A tyrosine on one of the target's helices stood out at this site, offering a binder both an aromatic face and a hydroxyl group. The site also held a second tyrosine, several leucines and isoleucines, and a pair of lysines. The target was a Bacillaceae tRNA methyltransferase, possibly a single domain of it, and the binder was a nanobody. All structures and binding changes described here were computed by a model, not measured.

The target sequence: MNLIKQIVNKKLNHISTKELLKYSKDYEVPITTEQADQIVLLMKGKNINIYDNGERLELLKKIAKVTSPTTAQQVNTLFQQLLK

The starting nanobody: QVQLVESGGGLVQAGGSLRLSCAASGLTSDNFLIAWFRRAPGKEREFVAAIRWRGGDIYYADSVKGRFTISRDHAKNTVSLQMNSLRPEDTAVYYCAAIEFKSDFLLSLRNPKIYWGQGTRVTVSA

A model of the two together, with the target as the first chain:
């Protein structure tokens, strides 16, 4: 079924800084408000498909630059749970 | 208790139009998505269109984009599917579904609770 994939992608592509900070706390992936603003700029309106390996990896590289390699690895673990 | 009743199915010629309706009751949370699925003879149920009950997010299968329009009416507690430019391959039993997510928590989106209607038959003749 393709519906859940569309819902996840749409949620990520329309994410606000407030929502991202909420997810950061809920998933225990600590980020600052400034980092959240940077991640939103990487994602909002970009039509990213996290189910595409190349698009997902490019995003993770950009997230690592604005946060840390450790934070990007934590985000990747979350993405892997969504891919299952 | 969630209850879904579909109506509006029938026989229509290719190129024609049909409007399905789903009367929904018992939607007690803000985390419902109302969707149409269809099952053609000998095939598995496939996604057609969905709309958030609260909010405005709309989703379509690629095969129906531009031909089908989903909408909701809170006053009537209904979700409608306007089906235009119908083709014989649209022939199926169409099911309304209520999809309840436990929370906005991202991983919760993978495991919704799904309530199904009984279906309404649509036949598109050549």
């Amino acid at each position: 079924m393709n519906l859940i994939k569309q819902i996840v992608n749409k949620k990520l592509n329309h994410i606000s800084t407030k929502e991202l900070l909420k997810y950061s706390k809920d998933y225990e992936v600590p980020i600052t408000t400034e980092q959240a603003d940077q991640i939103v700029l990487l994602m909002k309106g970009k039509n990213i498909n996290i189910y595409d390996n190349g698009e997902r990896l490019e995003l993770l590289k950009k997230i690592a630059k604005v946060t840390s390699p450790t934070t990007a690895q934590q985000v990747n673990t979350l993405f892997q749970q969504l891919l299952k | 208790q969630v209850q879904l009743v579909e109506s509006g199915g029938g026989l229509v010629q290719a190129g024609g139009s049909l409007r399905l309706s789903c009367a929904a009751s018992g939607l007690t949370s803000d985390n419902f998505l109302i969707a149409w699925f269809r099952r053609a003879p000998g095939k598995e149920r496939e996604f057609v269109a969905a709309i958030r009950w609260r909010g405005g997010d709309i989703y379509y299968a690629d095969s129906v984009k531009g031909r089908f329009t989903i909408s909701r009416d809170h006053a009537k507690n209904t979700v409608s599917l306007q089906m235009n430019s119908l083709r014989p391959e649209d022939t199926a039993v169409y099911y309304c579904a209520a999809i309840e997510f436990k929370s906005d928590f991202l991983l919760s989106l993978r495991n919704p609770k799904i309530y199904w209607g009984q279906g309404t038959r649509v036949t598109v003749s050549a």

Numbering ran sequentially along each chain, without an antibody scheme. At the start, the binder's CDR3 loop reached that tyrosine, target Tyr27, along with Tyr23 and Leu82, while CDR1, CDR2 and part of the framework met the helix bearing target Leu3, Gln6, Ile7 and Lys10. Each variant was made from the best design so far, called the parent sequence.

The first variant swapped binder Asp104 to Asn and Phe105 to Tyr, both in CDR3, and according to the prediction it was no better or worse at holding the target. Position 104 kept its backbone hydrogen bond to target Tyr23. The ring at 105 left target Asp26 for Lys22 and Tyr23 and hydrogen-bonded to the lysine, while binder Leu109 lost target Val8. Gains and losses may have cancelled, and the parent sequence stayed.

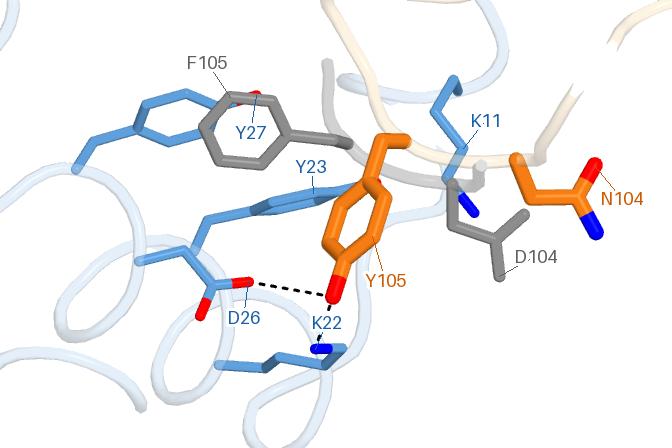
Asp104 to Asn and Phe105 to Tyr, with old side chains gray, new ones orange, and target Lys11, Lys22, Tyr23, Asp26 and Tyr27 blue. The close-ups each come from a single predicted structure, whose polar contacts are dashed; the text counts only contacts that most of the models share.

Modeled next was binder Arg110 to Tyr in CDR3, which appeared to leave binding essentially unaffected. Arginine had hydrogen-bonded to the backbone of target Gln81 and Lys84. Tyrosine instead lay against Ile4 and Leu82, bonding to Tyr51 and the Leu82 backbone. Elsewhere, CDR3 lost contacts with target Ile7, Val8 and Tyr23, perhaps offsetting the new bonds. The swap was not kept.

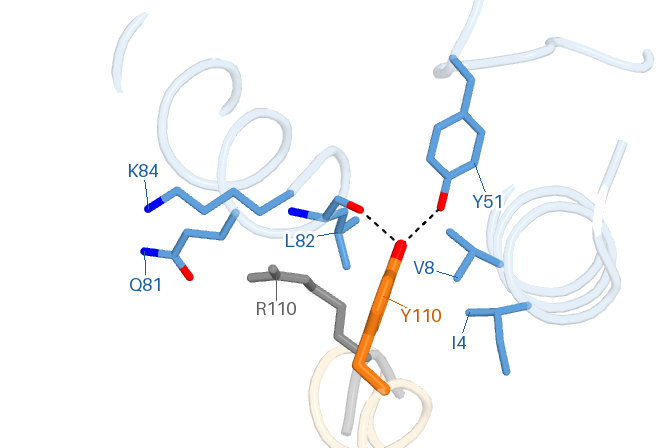
Arg110 to Tyr, with target Ile4, Val8, Tyr51, Gln81, Leu82 and Lys84.

In the model, swapping binder Arg110 to Gly and Pro112 to Asp left the nanobody far worse at binding. Arginine had reached the target's C-terminal end, and proline had rested on target Ile4. The variant could not be placed reliably, so its contacts were unknown. Adding glycine and removing proline may have loosened CDR3, and aspartate is generally a poor partner for isoleucine. Both swaps were dropped.

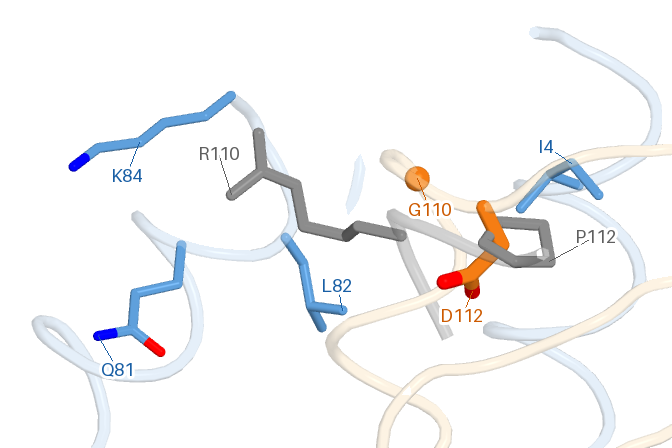
Arg110 to Gly and Pro112 to Asp, with target Ile4, Gln81, Leu82 and Lys84.

Binder Phe105 to Asp, according to the prediction, made the nanobody better at holding the target. Phenylalanine had leaned on target Asp26, whereas aspartate formed a hydrogen bond with Tyr27. A carboxylate is a good acceptor for a tyrosine hydroxyl, and that benefit apparently outweighed having the like charge of Asp26 nearby. This variant became the parent sequence.

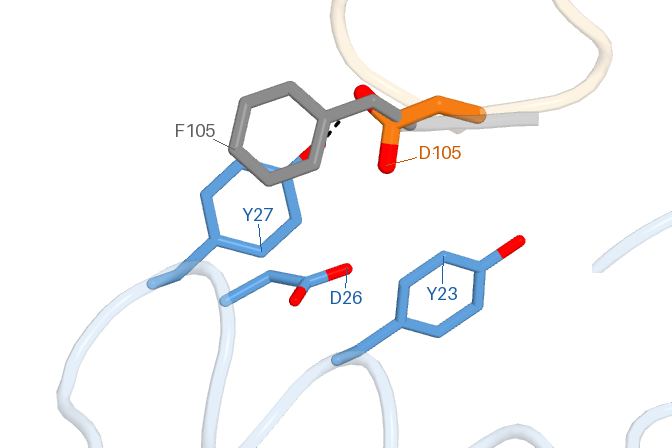
Phe105 to Asp, with target Tyr23, Asp26 and Tyr27.

The following variant combined binder Leu107 to Phe with Ser108 to Arg, and the pair appeared to enhance modeled binding. Leucine had contacted target Tyr27, Leu78, Gln81 and Leu82. Phenylalanine gave up Gln81 and a backbone hydrogen bond to Tyr27 but reached Tyr23, placing its ring among both tyrosines and both leucines. Arg108 only grazed Tyr27, where serine had made no lasting contact, and binder Leu109 and Arg110 lost some packing. The ring seemed the likelier contributor, though the swaps were not separated here. Both entered the parent sequence.

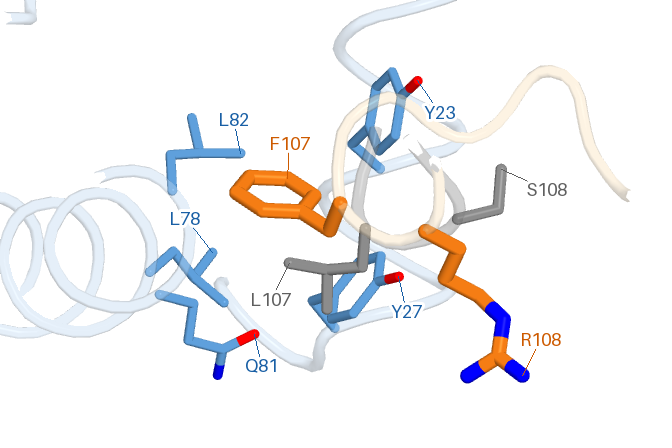
Leu107 to Phe and Ser108 to Arg, with target Tyr23, Tyr27, Leu78, Gln81 and Leu82.

In the model, binder Leu109 to Val appeared to leave the nanobody worse at binding. This CDR3 leucine had sat against target Ile7 and Lys11, while valine merely brushed Ile4, Val8 and Lys11. The shorter side chain probably lacked the reach to fill the space. Although binder Leu33 gained contact with Ile7, the parent sequence kept Leu109.

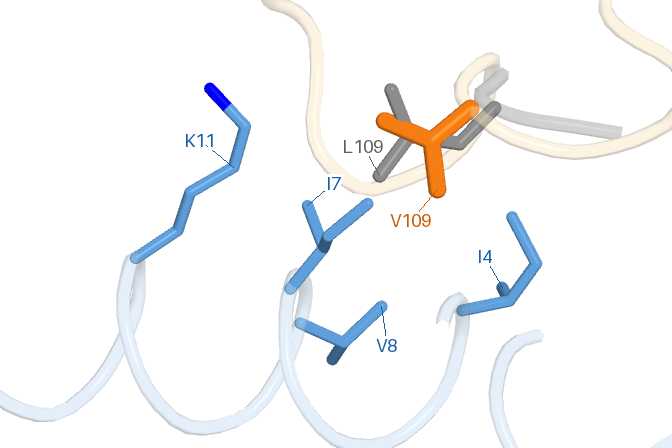
Leu109 to Val, with target Ile4, Ile7, Val8 and Lys11.

Swapping binder Phe101 to Leu, also in CDR3, was predicted to make the nanobody neither better nor worse at holding the target. The ring had covered target Ile4 and Ile7, and leucine found no consistent partner. Meanwhile, binder Leu33 shifted from target Leu3 to Ile7. The contacts did not clearly explain why losing the ring cost so little. The parent sequence was unchanged.

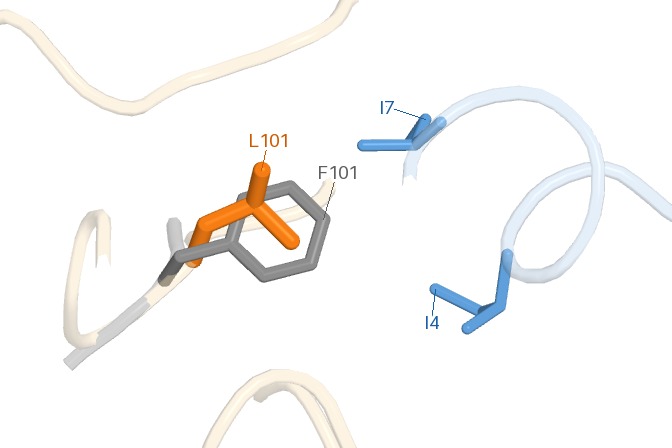
Phe101 to Leu, with target Ile4 and Ile7.

Binder Ile58 to Thr in CDR2 was modeled together with Asp105 to Ser, and the combination appeared to impair binding. Position 58 went from a glancing contact with target Lys10 to a backbone hydrogen bond, and binder Leu106 gained target Val8. Serine, however, lost the aspartate's hydrogen bond and packing with Tyr27 and only skimmed Tyr23. That loss was a plausible cause, although the threonine could have shared the blame. Neither swap was retained.

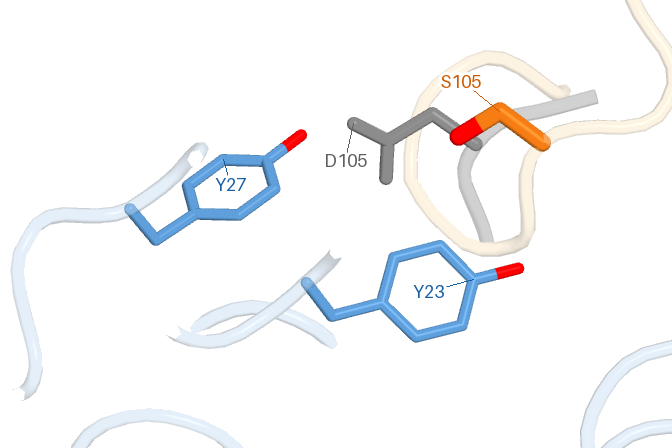
Asp105 to Ser, with target Tyr23 and Tyr27.

In the model, binder Tyr59 to Ser left the nanobody far worse at binding. This CDR2 tyrosine had stretched across target Leu3, Gln6, Ile7 and Lys10, and with serine no dependable arrangement of the complex emerged. Serine offers a hydroxyl but no ring, which suggested that broad coverage of the helix mattered. Tyr59 stayed.

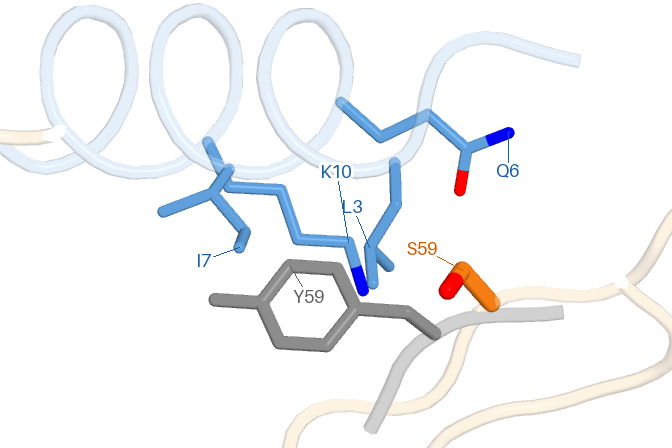
Tyr59 to Ser, with target Leu3, Gln6, Ile7 and Lys10.

According to the prediction, binder Ile58 to Leu with Ile99 to Asn made the nanobody much worse at holding the target. Ile58 had only lightly met target Lys10, as had CDR3's Ile99 with target Leu3, yet the variant's placement became uncertain. Such marginal contacts did not explain so large a loss. A polar residue at 99 might have disturbed the loop's own support, but neither swap was tested alone, and both were discarded.

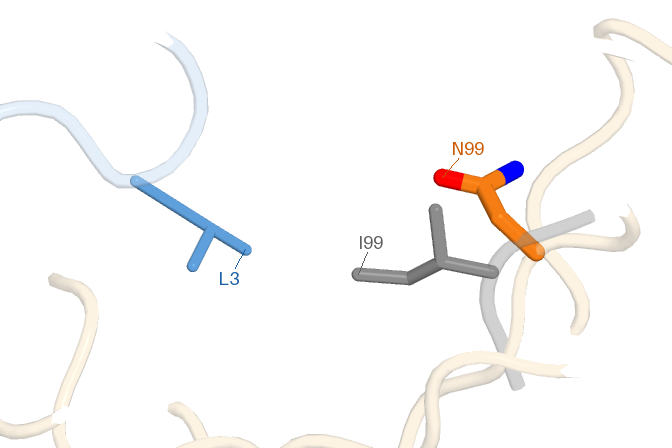
Ile99 to Asn near target Leu3, with the variant laid onto the earlier design's pose.

Modeled by itself, binder Phe107 to Ile appeared to impair binding. Isoleucine kept target Tyr27 and Leu82 and picked up Gln81, but lost Tyr23 and Leu78. Binder Asp104 also lost its backbone hydrogen bond to target Lys11, and Leu106 parted from target Leu82. Hydrophobic character alone seemed insufficient, with the ring's shape perhaps also helping to seat its neighbors. Phe107 remained.

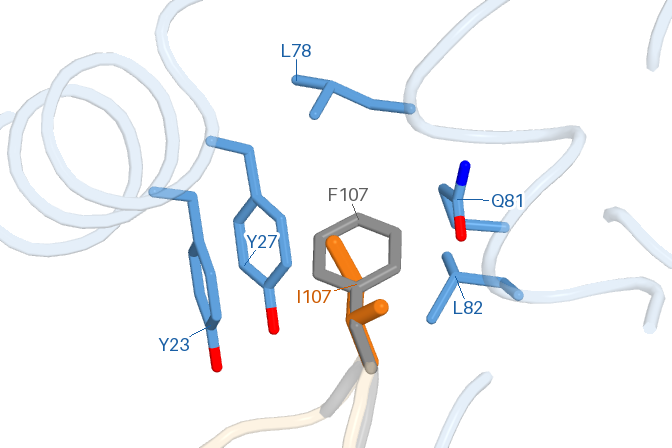
Phe107 to Ile, with target Tyr23, Tyr27, Leu78, Gln81 and Leu82.

Pairing binder Asp104 to Met with Phe107 to Ile left the nanobody far worse at binding in the model. Methionine preserved the backbone hydrogen bond to target Lys11, but isoleucine met only the tyrosines, losing Leu78 and Leu82. Binder Asp105 exchanged its hold on Tyr27 for a salt bridge with target Lys22. The drop exceeded that for isoleucine alone, suggesting that methionine added harm in this setting, possibly by rearranging the loop. The parent sequence stood.

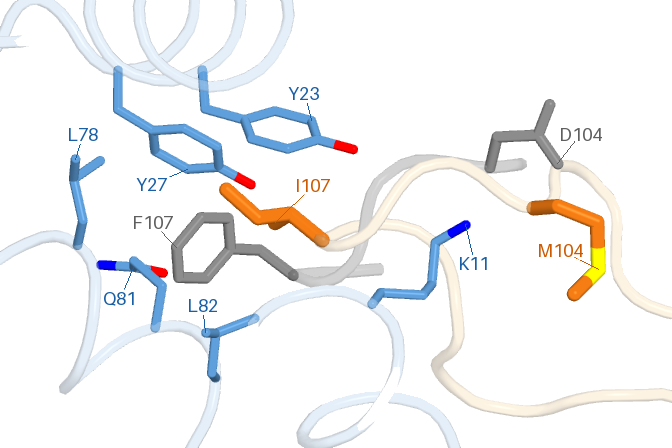
Asp104 to Met and Phe107 to Ile, with target Lys11, Tyr23, Tyr27, Leu78, Gln81 and Leu82.

Binder Tyr59 to Phe with Phe107 to Trp was predicted to make the nanobody worse at holding the target. Both new rings kept their predecessors' partners, and tryptophan added a hydrogen bond to the backbone of target Leu78, while binder Leu106 traded target Leu82 for Val8. These contacts offered no clear explanation. Either the missing hydroxyl or the added bulk could have been responsible, and neither swap was carried forward.

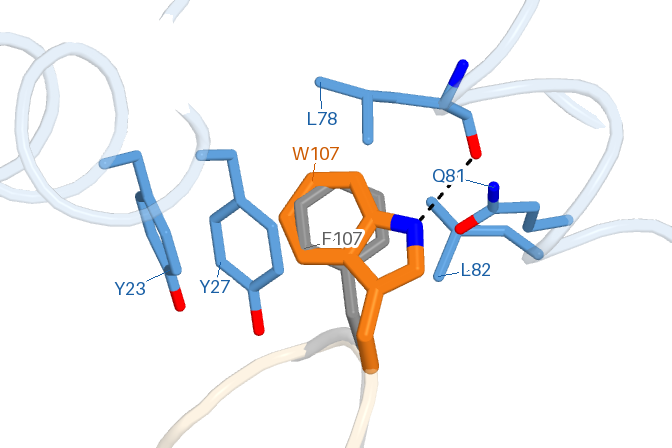
Phe107 to Trp, with target Tyr23, Tyr27, Leu78, Gln81 and Leu82.

When binder Tyr59 to Arg was modeled with Phe107 to Trp, binding appeared severely impaired. The old rings had each covered a hydrophobic patch, and no trustworthy structure showed where their replacements went. Since the preceding variant also carried tryptophan, the further decline pointed to arginine, whose flexible, positive side chain may have been ill suited to target Leu3, Ile7 and Lys10. This variant was set aside.

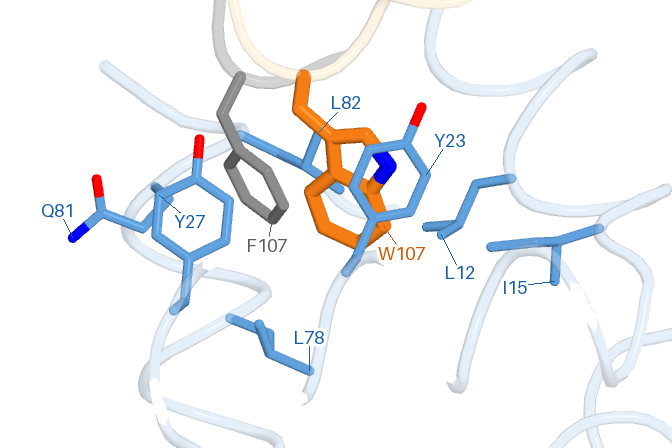
Phe107 to Trp, with target Leu12, Ile15, Tyr23, Tyr27, Leu78, Gln81 and Leu82.

In the model, binder Leu33 to His in CDR1, together with Arg110 to Tyr, appeared to leave the nanobody better at binding. Position 33 moved from target Leu3 to Ile7. Tyr110 gave up arginine's hydrogen bonds to the backbone of target Gln81 and Lys84 and made no persistent contact. Arg110 to Tyr had been neutral earlier, hinting at a role for histidine, but that was in a different parent sequence, and the contacts did not account for the gain. Both swaps were carried forward.

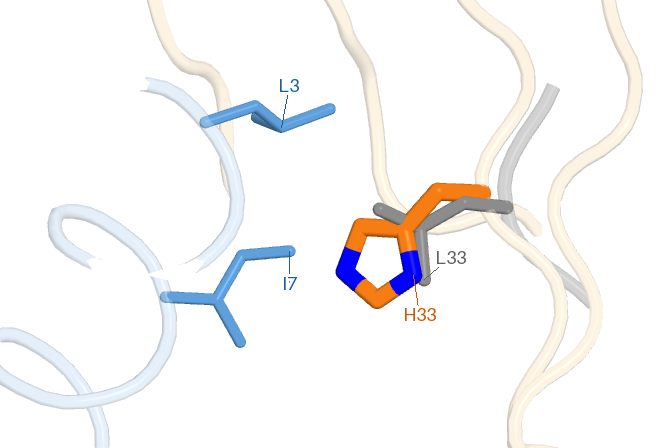
Leu33 to His, with target Leu3 and Ile7.

Binder Asp105 to Phe and Phe107 to Leu restored the starting residues at those positions and, according to the prediction, made the nanobody far worse at holding the target. Position 105 left both target tyrosines for Ile7, losing its hydrogen bond to Tyr27. Leu107 regained a backbone hydrogen bond to Tyr27 but lost Tyr23 and Leu78. Backbone hydrogen bonds from binder Asp104 to target Lys11 and from Leu106 to Tyr23 also vanished, suggesting that this stretch of loop worked as a unit. Neither swap was kept.

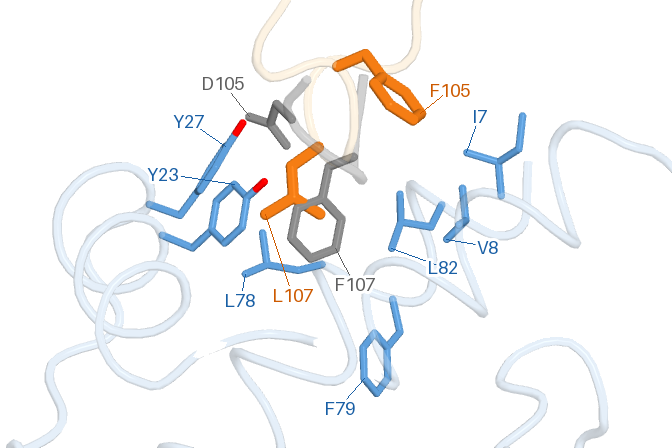
Asp105 to Phe and Phe107 to Leu, with target Ile7, Val8, Tyr23, Tyr27, Leu78, Phe79 and Leu82.

The best design overall therefore carried Leu33 to His, Phe105 to Asp, Leu107 to Phe, Ser108 to Arg and Arg110 to Tyr. It was predicted to bind far better than the starting nanobody, and its interface was modeled with confidence.

The final sequence: QVQLVESGGGLVQAGGSLRLSCAASGLTSDNFHIAWFRRAPGKEREFVAAIRWRGGDIYYADSVKGRFTISRDHAKNTVSLQMNSLRPEDTAVYYCAAIEFKSDDLFRLYNPKIYWGQGTRVTVSA

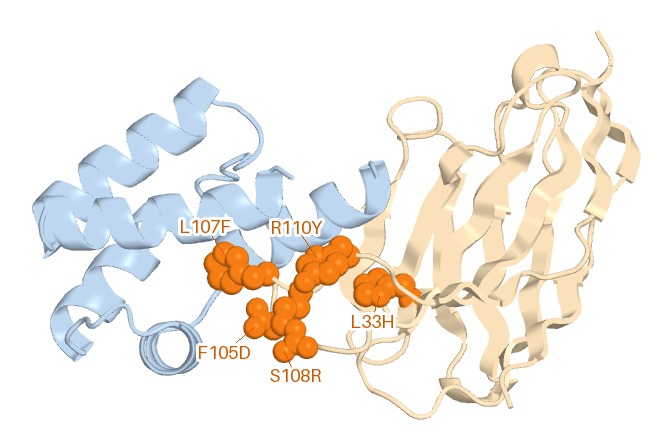
The whole final complex, with the target pale blue, the binder pale orange, and side chains that differ from the start as orange spheres.

Taken together, the predictions favored a binder that covered two hydrophobic patches with aromatic rings. Binder Tyr59 spanned target Leu3, Gln6, Ile7 and Lys10, and binder Phe107 sat among target Tyr23, Tyr27, Leu78 and Leu82. In support, they favored aspartate at binder position 105 to hydrogen-bond with target Tyr27, and the reach of leucine at 109. Binder Leu106, never varied, linked the patches. His33 and Tyr110 were favored as a pair, while position 101 tolerated leucine.

The predictions disfavored a small or positively charged residue at binder position 59 and beta-branched replacements at 107 and 109. With less certain blame, because the swaps came in pairs, they also disfavored tryptophan at 107, serine at 105, methionine at 104, leucine at 58 with asparagine at 99, and glycine at 110 with aspartate at 112. Extra hydrogen bonds did not reliably improve predicted binding, which seemed to depend more on well-fitted rings and on CDR3 staying seated against the target's tyrosines.